# Designing a minibinder for a Vibrio DUF4154 protein

The target is a DUF4154 domain-containing protein from Vibrio.

Target sequence: MRQSRLSAKLLCRVALFWGVYCLAAPAWPKYSDEDLKAVYLYRFASLADWQSTPLAQQKTRYCGEFNSVIAERLKAIVETQPDAATFSYLEEVDPQESCHLVFVESNPQTALPTLQLRYPHALLVGNGEKFVRLGGMIAFIKVNNRILPLISRKHVEPSQIRLRAQLLSIAQLYEEPTQ

Starting binder, the first template: NEEEEEEEEERLRRRIRRLIKEILRKLRRRARRGENDFSDFFMKLLIEIEDSVDEMDEEELEQAINLLEAFLWMLED

Backbone model:
Amino acid sequence: MRQSRLSAKLLCRVALFWGVYCLAAPAWPKYSDEDLKAVYLYRFASLADWQSTPLAQQKTRYCGEFNSVIAERLKAIVETQPDAATFSYLEEVDPQESCHLVFVESNPQTALPTLQLRYPHALLVGNGEKFVRLGGMIAFIKVNNRILPLISRKHVEPSQIRLRAQLLSIAQLYEEPTQ
Amino acid sequence: NEEEEEEEEERLRRRIRRLIKEILRKLRRRARRGENDFSDFFMKLLIEIEDSVDEMDEEELEQAINLLEAFLWMLED
């Protein structure tokens, strides 16, 4: 079972029972976007290097916001590899702990200054060019109907994180406006 | 127009099927090395794409290709 444009003749059954309800089922493309972003997030940290930072010897910690669908999908991926990494909700990270990657959905104007101060060695990732323009490191953008990462190498430099060429090869590089 | 759109959709469907086969090949290779942690996650999504591919429009097909290409990228050593 599952939703929406039933061809068929589901109407014949007591499909009233669920058939009408299923017509509004989530479309495949919406779940594909969230899954794609979660796959990217997981791989970003595996293609980044913290050896020049205080986090060098720590198990990778992915952090995401509570109530984020993308963060829930990332959590599911990370939990299949518990020896390699952990996931924490950003709202529940202990004050002494840090994050290697933070996925941000809250307003970047208010979130980024706090996160940059709190997590100076975290890879800060969000959605949209505005996230990077305001100081974020990586953002998901849509170009020609495809989701891909937009990366500011300049914004990564203060963190001392190194990004491998494999990650940079699939990214659009952010260029500062001349103003 | 509609005939050109149908031809493009069929090309995208063939590409999707090829991508799925390549992902399955990589997953099988990783399984022989004892690296099975992702199998359930990937298999569930691959099955959903396979079951839906003939009903996807061009935008949905392109989104599926984007996801499958990311899976291949994730499985690279």
């Amino acid at each position: 079972m599952r939703q929406s444009r039933l061809s068929a003749k589901l109407l014949c059954r007591v499909a009233l029972f669920w058939g009408v309800y299923c017509l509004a089922a989530p479309a495949w493309p919406k779940y594909s976007d969230e899954d794609l972003k979660a796959v990217y997030l997981y791989r970003f940290a595996s293609l980044a290097d913290w050896q020049s930072t205080p986090l060098a010897q720590q198990k990778t910690r992915y952090c995401g916001e509570f109530n984020s669908v993308i963060a829930e999908r990332l959590k599911a991926i990370v939990e299949t590899q518990p020896d390699a990494a952990t996931f924490s909700y950003l709202e529940e990270v202990d004050p002494q702990e840090s994050c290697h990657l933070v996925f941000v959905e809250s307003n970047p104007q208010t979130a980024l200054p706090t996160l940059q101060l709190r997590y100076p060695h975290a890879l800060l990732v969000g959605n949209g060019e505005k996230f990077v323009r305001l100081g974020g490191m990586i953002a998901f953008i849509k170009v020609n109907n495809r989701i891909l990462p937009l990366i500011s190498r300049k914004h990564v430099e203060p963190s001392q994180i190194r990004l491998r060429a494999q990650l940079l090869s699939i990214a659009q590089l952010y260029e500062e406006p001349t103003q | 127009n509609e005939e050109e759109e149908e031809e493009e959709e069929e090309r995208l469907r063939r590409r999707i099927r090829r991508l799925i086969k390549e992902i399955l090949r990589k997953l099988r290779r990783r399984a022989r090395r004892g690296e099975n942690d992702f199998s359930d996650f990937f298999m569930k999504l691959l099955i959903e794409i396979e079951d839906s591919v003939d009903e996807m429009d061009e935008e949905e097909l392109e989104q599926a290709i984007n996801l499958l290409e990311a899976f291949l990228w994730m499985l690279e050593d």

All structures and binding outcomes here are computed predictions, and none has been checked by experiment.

## The third helix and its target neighbors

Problem: Binder Q63, in the third helix, only grazes target D33. What does Q63→K do?

Solution: The change is predicted to be neutral, so the template stays. Lysine brings a positive charge near the aspartate, but it only brushes target Y31 and D33, without forming a salt bridge.

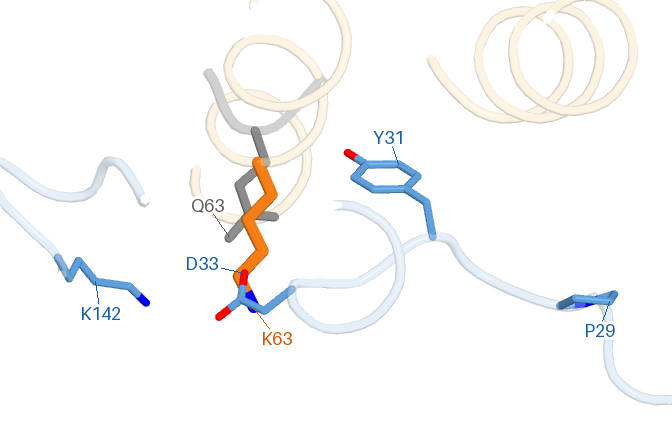
Q63→K, with the old side chain gray, the new one orange, and target P29, Y31, D33 and K142 blue. In every panel, a dashed line is a polar contact in that particular model; the text follows the consensus of the predictions, so the two can differ.

Problem: Asparagine keeps glutamine's amide on a shorter side chain. How does Q63→N fare?

Solution: This variant is predicted to bind worse. It cannot be placed reliably on the target, and the original light contact with target D33 does little to explain the loss.

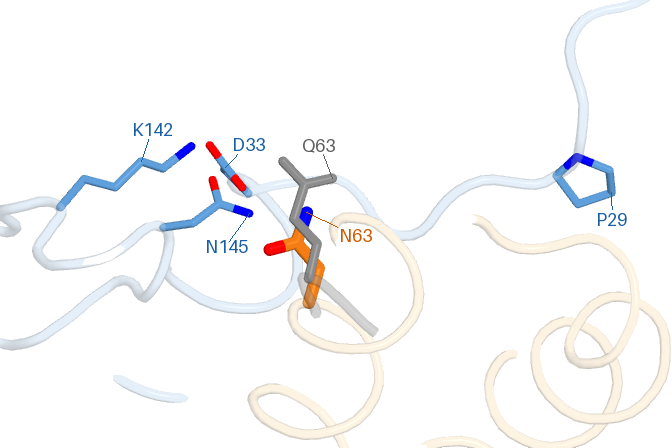
Q63→N beside target P29, D33, K142 and N145.

Problem: What happens with two tryptophans near the binder's C-terminus, M74→W and E76→W?

Solution: The modelled interaction gets weaker, and the binding geometry becomes uncertain. In the template, M74 rests against target V39 and Y42, while E76 hydrogen-bonds to target Q166 and, through its backbone, R43. The rings may be too bulky here, though neither can be blamed alone.

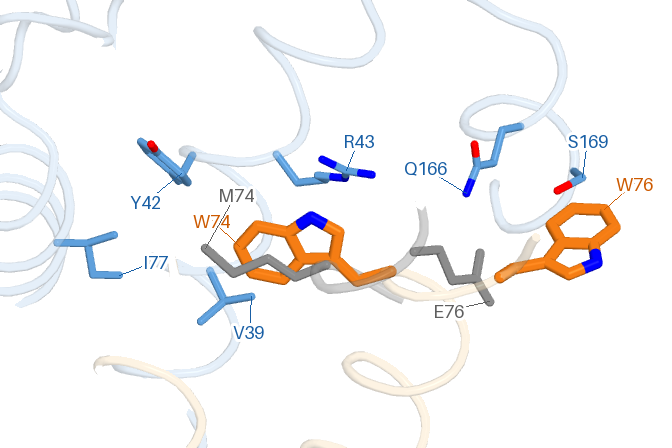
M74→W and E76→W with target V39, Y42, R43 and Q166.

Problem: How does D37→H, in a binder loop, work alongside L67→W in the third helix?

Solution: The pair is predicted to be deleterious, and no dependable complex emerges. Originally, binder D37 touches target T80 and Q81, and binder L67 sits against target D35 and L36. Crowding by tryptophan is plausible, but the histidine could also contribute.

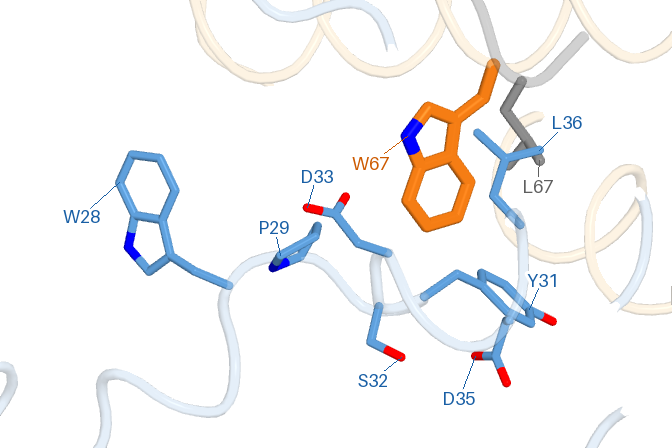
L67→W among target W28, Y31, D35 and L36.

## The binder's scaffold and central contact face

Problem: Binder L24 and K44, in the first and second helices, make no lasting target contact. What follows from L24→E with K44→P?

Solution: The modelled interaction gets much stronger, and this variant becomes the template. Neither new residue contacts the target steadily. Elsewhere, binder N36 gains a hydrogen bond to target Q81 and binder F41 reaches target R73, while binder D37 stops packing against target T80 and Q81. Proline tends to bend or break helices, so the binder may be subtly reshaped, but the two changes share the credit.

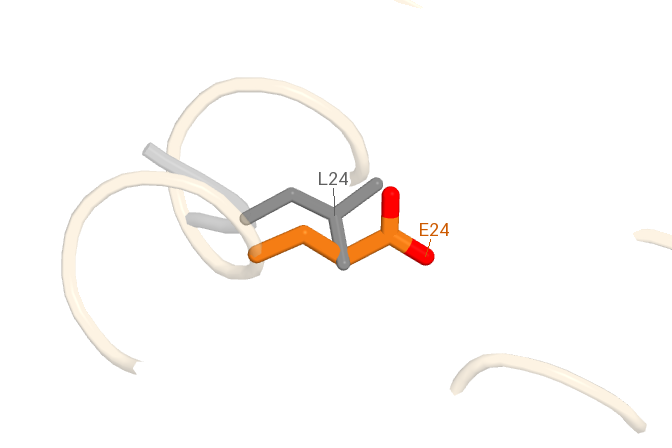
L24→E, with no target residue near enough to show.

Problem: On this template, what comes of combining Q63→K with L67→F?

Solution: Predicted binding is worse. Binder K63 still only skims the surface. F67 keeps leucine's contacts with target D35 and L36 and adds Y31, but binder M56 and E60 lose target W28, and binder F71 loses target V39. Since Q63→K alone is neutral on the earlier template, suspicion falls on the larger ring disturbing nearby packing.

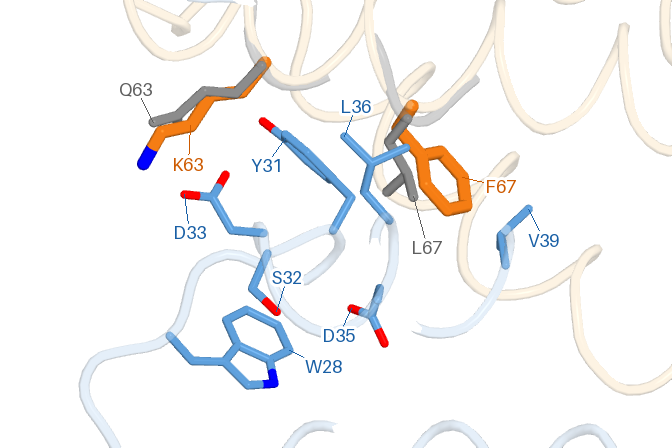
L67→F and Q63→K with target W28, Y31, D33, D35 and L36.

Problem: What is the effect of F41→Y and E55→D in the second helix, together with M74→Q?

Solution: Together they weaken the modelled interaction. Binder Y41 gains a hydrogen bond to target D35 and keeps A76 and I77, but loses R73. Binder Q74 trades target V39 for R43, and binder D55 has no steady partner. Adding polarity at two hydrophobic contacts may cost more than the hydrogen bond returns.

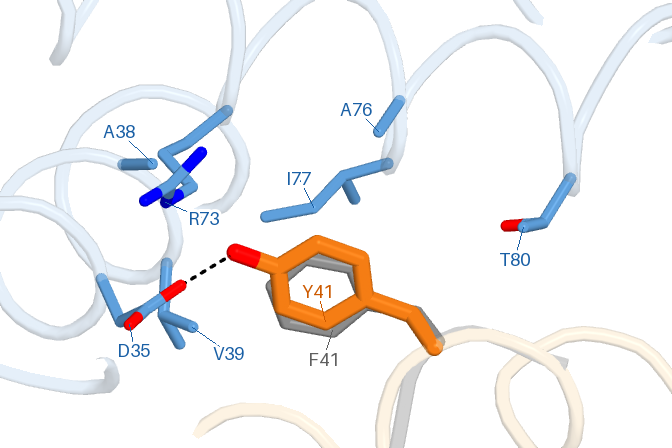
F41→Y near target D35, R73, A76 and I77.

## The connecting loop

Problem: Binder N36 lies in the loop between the first two helices. How does N36→L turn out?

Solution: It is predicted to be strongly deleterious. Leucine still touches target Q81 but cannot make asparagine's hydrogen bond to it. That bond need not be the whole explanation: the loop may favor a polar residue for its shape or its exposure to water.

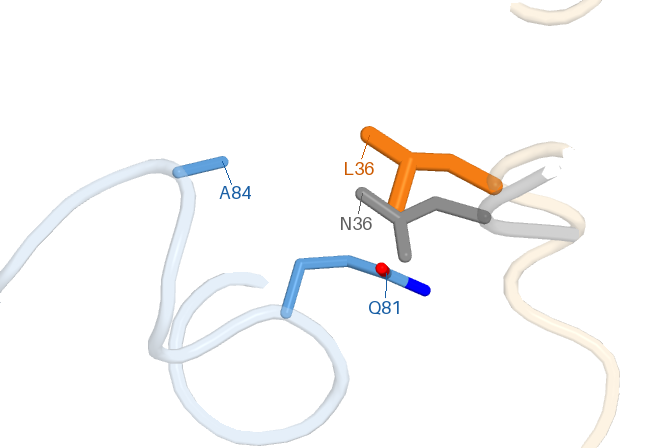
N36→L next to target Q81 and A84.

## Along the second and third helices

Problem: How does the binder respond to E55→L, A64→I and W73→D?

Solution: It is predicted to bind far worse. Binder W73 normally nestles among target Y40, R43, L47, L167 and I170. Aspartate forms a salt bridge with target R43 but gives up that broad, largely hydrophobic packing, which is the likeliest cause. The other changes may matter too: binder position 64 shifts from target W28 to Y31, although binder L55 finds no regular contact.

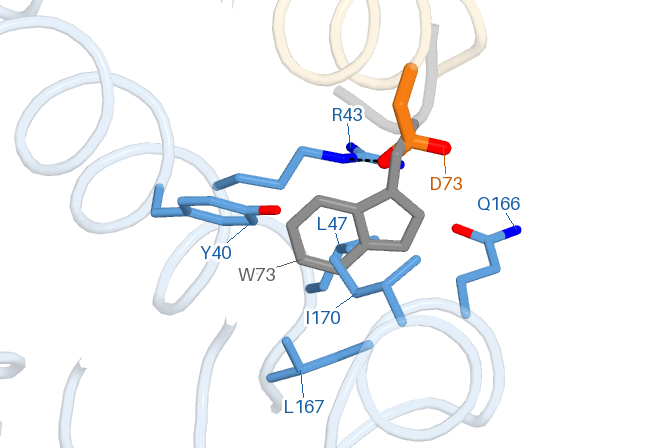
W73→D with target Y40, R43, L47, L167 and I170.

Problem: What if E55→G removes a side chain from the end of the second helix?

Solution: The modelled interaction stays about the same. Neither glutamate nor glycine engages the target consistently, so there seems to be little to lose.

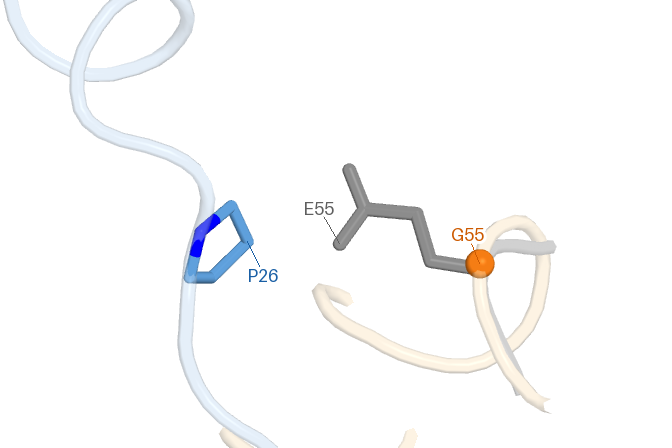
E55→G near target P26.

Problem: Where do F42→M, N66→Y and W73→E take the design?

Solution: The modelled interaction gets much weaker, with no trustworthy placement of the binder. In the template, F42 grazes target V39, while N66 lies against target L36 and R146 and hydrogen-bonds to the backbone of target I147. Replacing binder W73 with an acid is again suspect, but tyrosine could also disrupt that backbone bond.

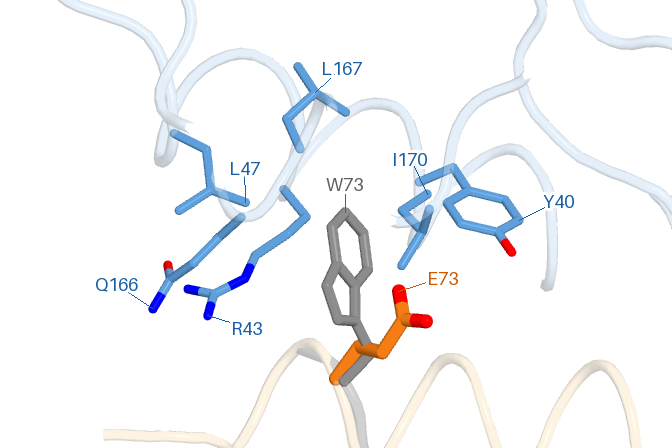
W73→E, overlaid on the template's pose, with target Y40, R43, L47, L167 and I170.

Problem: What results from F41→M and L45→N in the second helix, plus Q63→R?

Solution: The combination is predicted to be deleterious, despite new polar contacts. Binder N45 hydrogen-bonds to target D35, where leucine simply packed. Binder R63 forms a salt bridge with target D33 but also approaches the positive target K142. Binder M41 keeps target I77 while exchanging R73 and A76 for D35 and V39. Charge repulsion and the loss of aromatic packing may outweigh the gains.

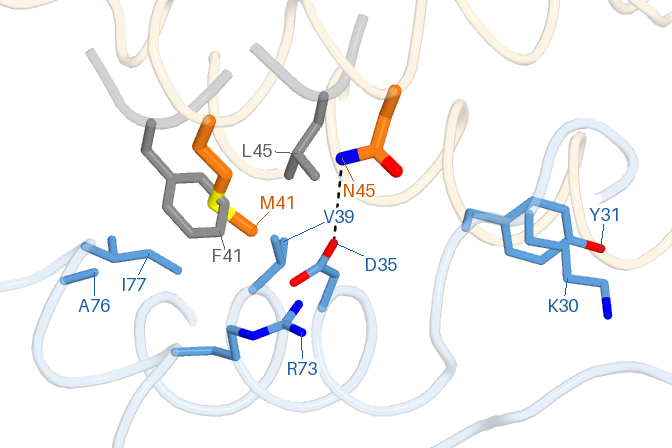
F41→M and L45→N with target D35, V39, R73, A76 and I77.

## The target strand and the interface rim

Problem: Binder N66 faces a target strand. What does lengthening it with N66→Q do?

Solution: The change is predicted to be beneficial and joins the template. Glutamine keeps the contacts with target L36 and R146 and the hydrogen bond to the I147 backbone. Its reach may allow better geometry, though the contacts alone do not explain the gain. Binder N36 loses its hydrogen bond to target Q81 here, so that bond appears dispensable.

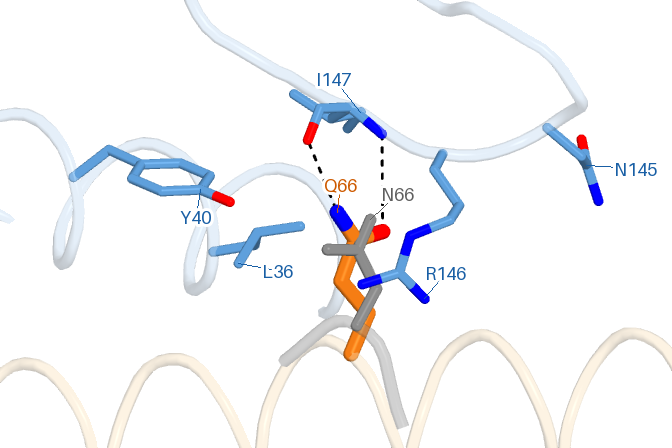
N66→Q beside target L36, R146 and I147.

Problem: Binder E55 now brushes target P26. How does E55→M compare?

Solution: Predicted binding is essentially unchanged, and the template keeps glutamate. Methionine finds no lasting partner, which suggests that this position contributes little to the interface.

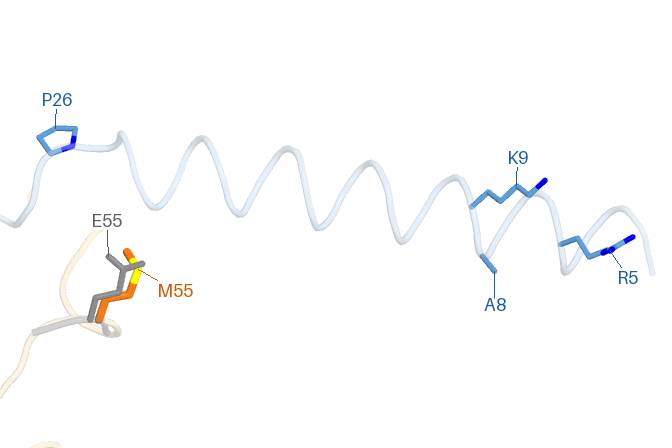
E55→M with target R5, A8, K9 and P26.

Problem: What about E6→R in the first helix, combined with N36→Q and E55→G?

Solution: The set is predicted to be neutral and is not carried forward. Binder R6 and G55 have no steady target contacts. Binder Q36 settles against target Q81, which asparagine only skims in this template. Tolerating glutamine but not leucine fits a preference for polarity in the loop.

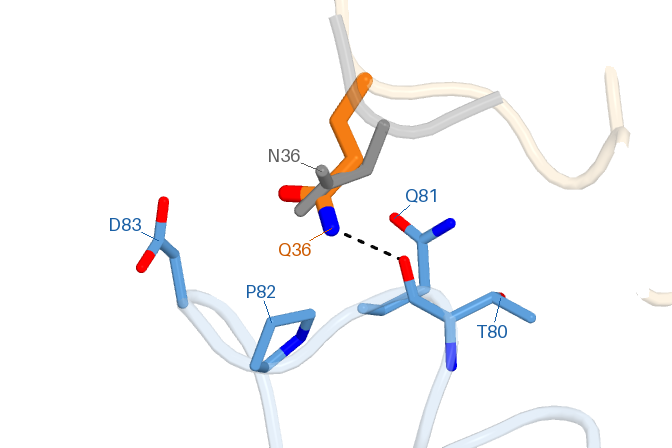
N36→Q near target T80, Q81, P82 and D83.

## The patch around target V39 and Y42

Problem: How does E48→Q in the second helix fare with F71→I and M74→L in the third?

Solution: This variant is predicted to bind better and becomes the template. Binder Q48 stays against target P29, and the smaller binder I71 loosens its contact with target V39. Binder L74 keeps target V39 and Y42 but lets go of R43 and I77. Meanwhile, binder F42 closes onto target V39 and binder W73 regains target L167. Compact aliphatic side chains may let the surfaces fit better, though no single change can be credited.

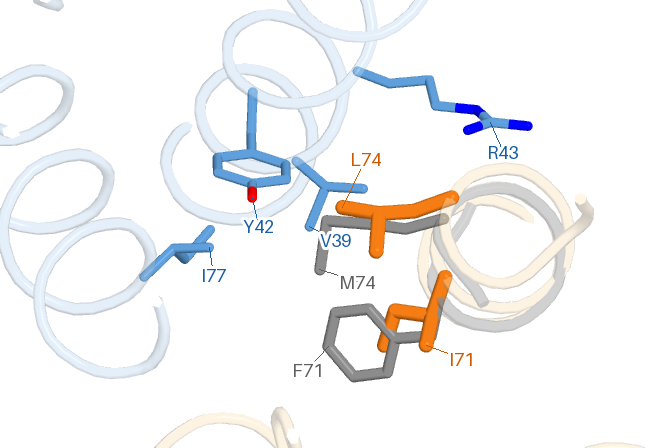
M74→L and F71→I with target V39, Y42, R43 and I77.

## The whole interface

The best design carries L24→E, K44→P, E48→Q, N66→Q, F71→I and M74→L, and is predicted to bind far better than the starting binder, with a confidently modelled interface.

Final sequence: NEEEEEEEEERLRRRIRRLIKEIERKLRRRARRGENDFSDFFMPLLIQIEDSVDEMDEEELEQAIQLLEAILWLLED

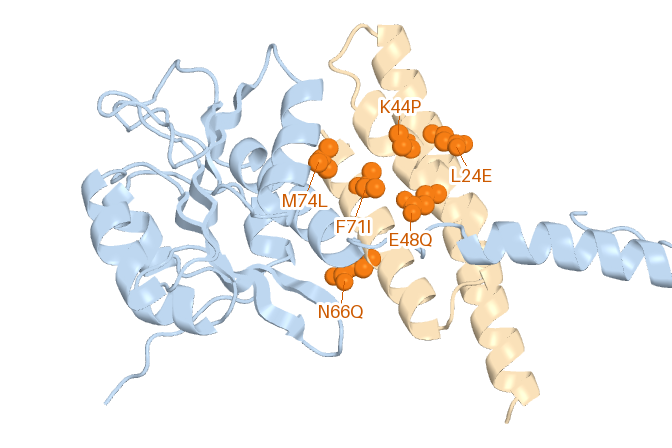
The final complex, with the target pale blue, the binder pale orange, and side chains that differ from the start as orange spheres.

The predictions favor a largely hydrophobic binding face. Binder W73 covers target Y40, R43, F44, L47, L167 and I170. Binder F38 and F41 supply aromatic packing around target I77. Leucines suit binder positions 45 and 67, beside target D35, and position 74, against target V39 and Y42. Binder I49, M56, E60 and A64 gather around target W28.

Among polar contacts, the models favor glutamine at binder position 66, bonding to the backbone of target I147, and an amide at binder position 36 near target Q81. The salt bridge from binder E69 to target R146 is retained, though never tested directly. Away from the contacts, binder E24 and P44 are favored as a pair, while position 55 is tolerant.

The predictions argue against leucine at binder position 36 and asparagine at 63. Less certainly, because these changes come in combinations, they also disfavor acids at 73, large rings at 67, tryptophans at 74 and 76, and trading hydrophobic packing at 41, 45 or 74 for polar contacts.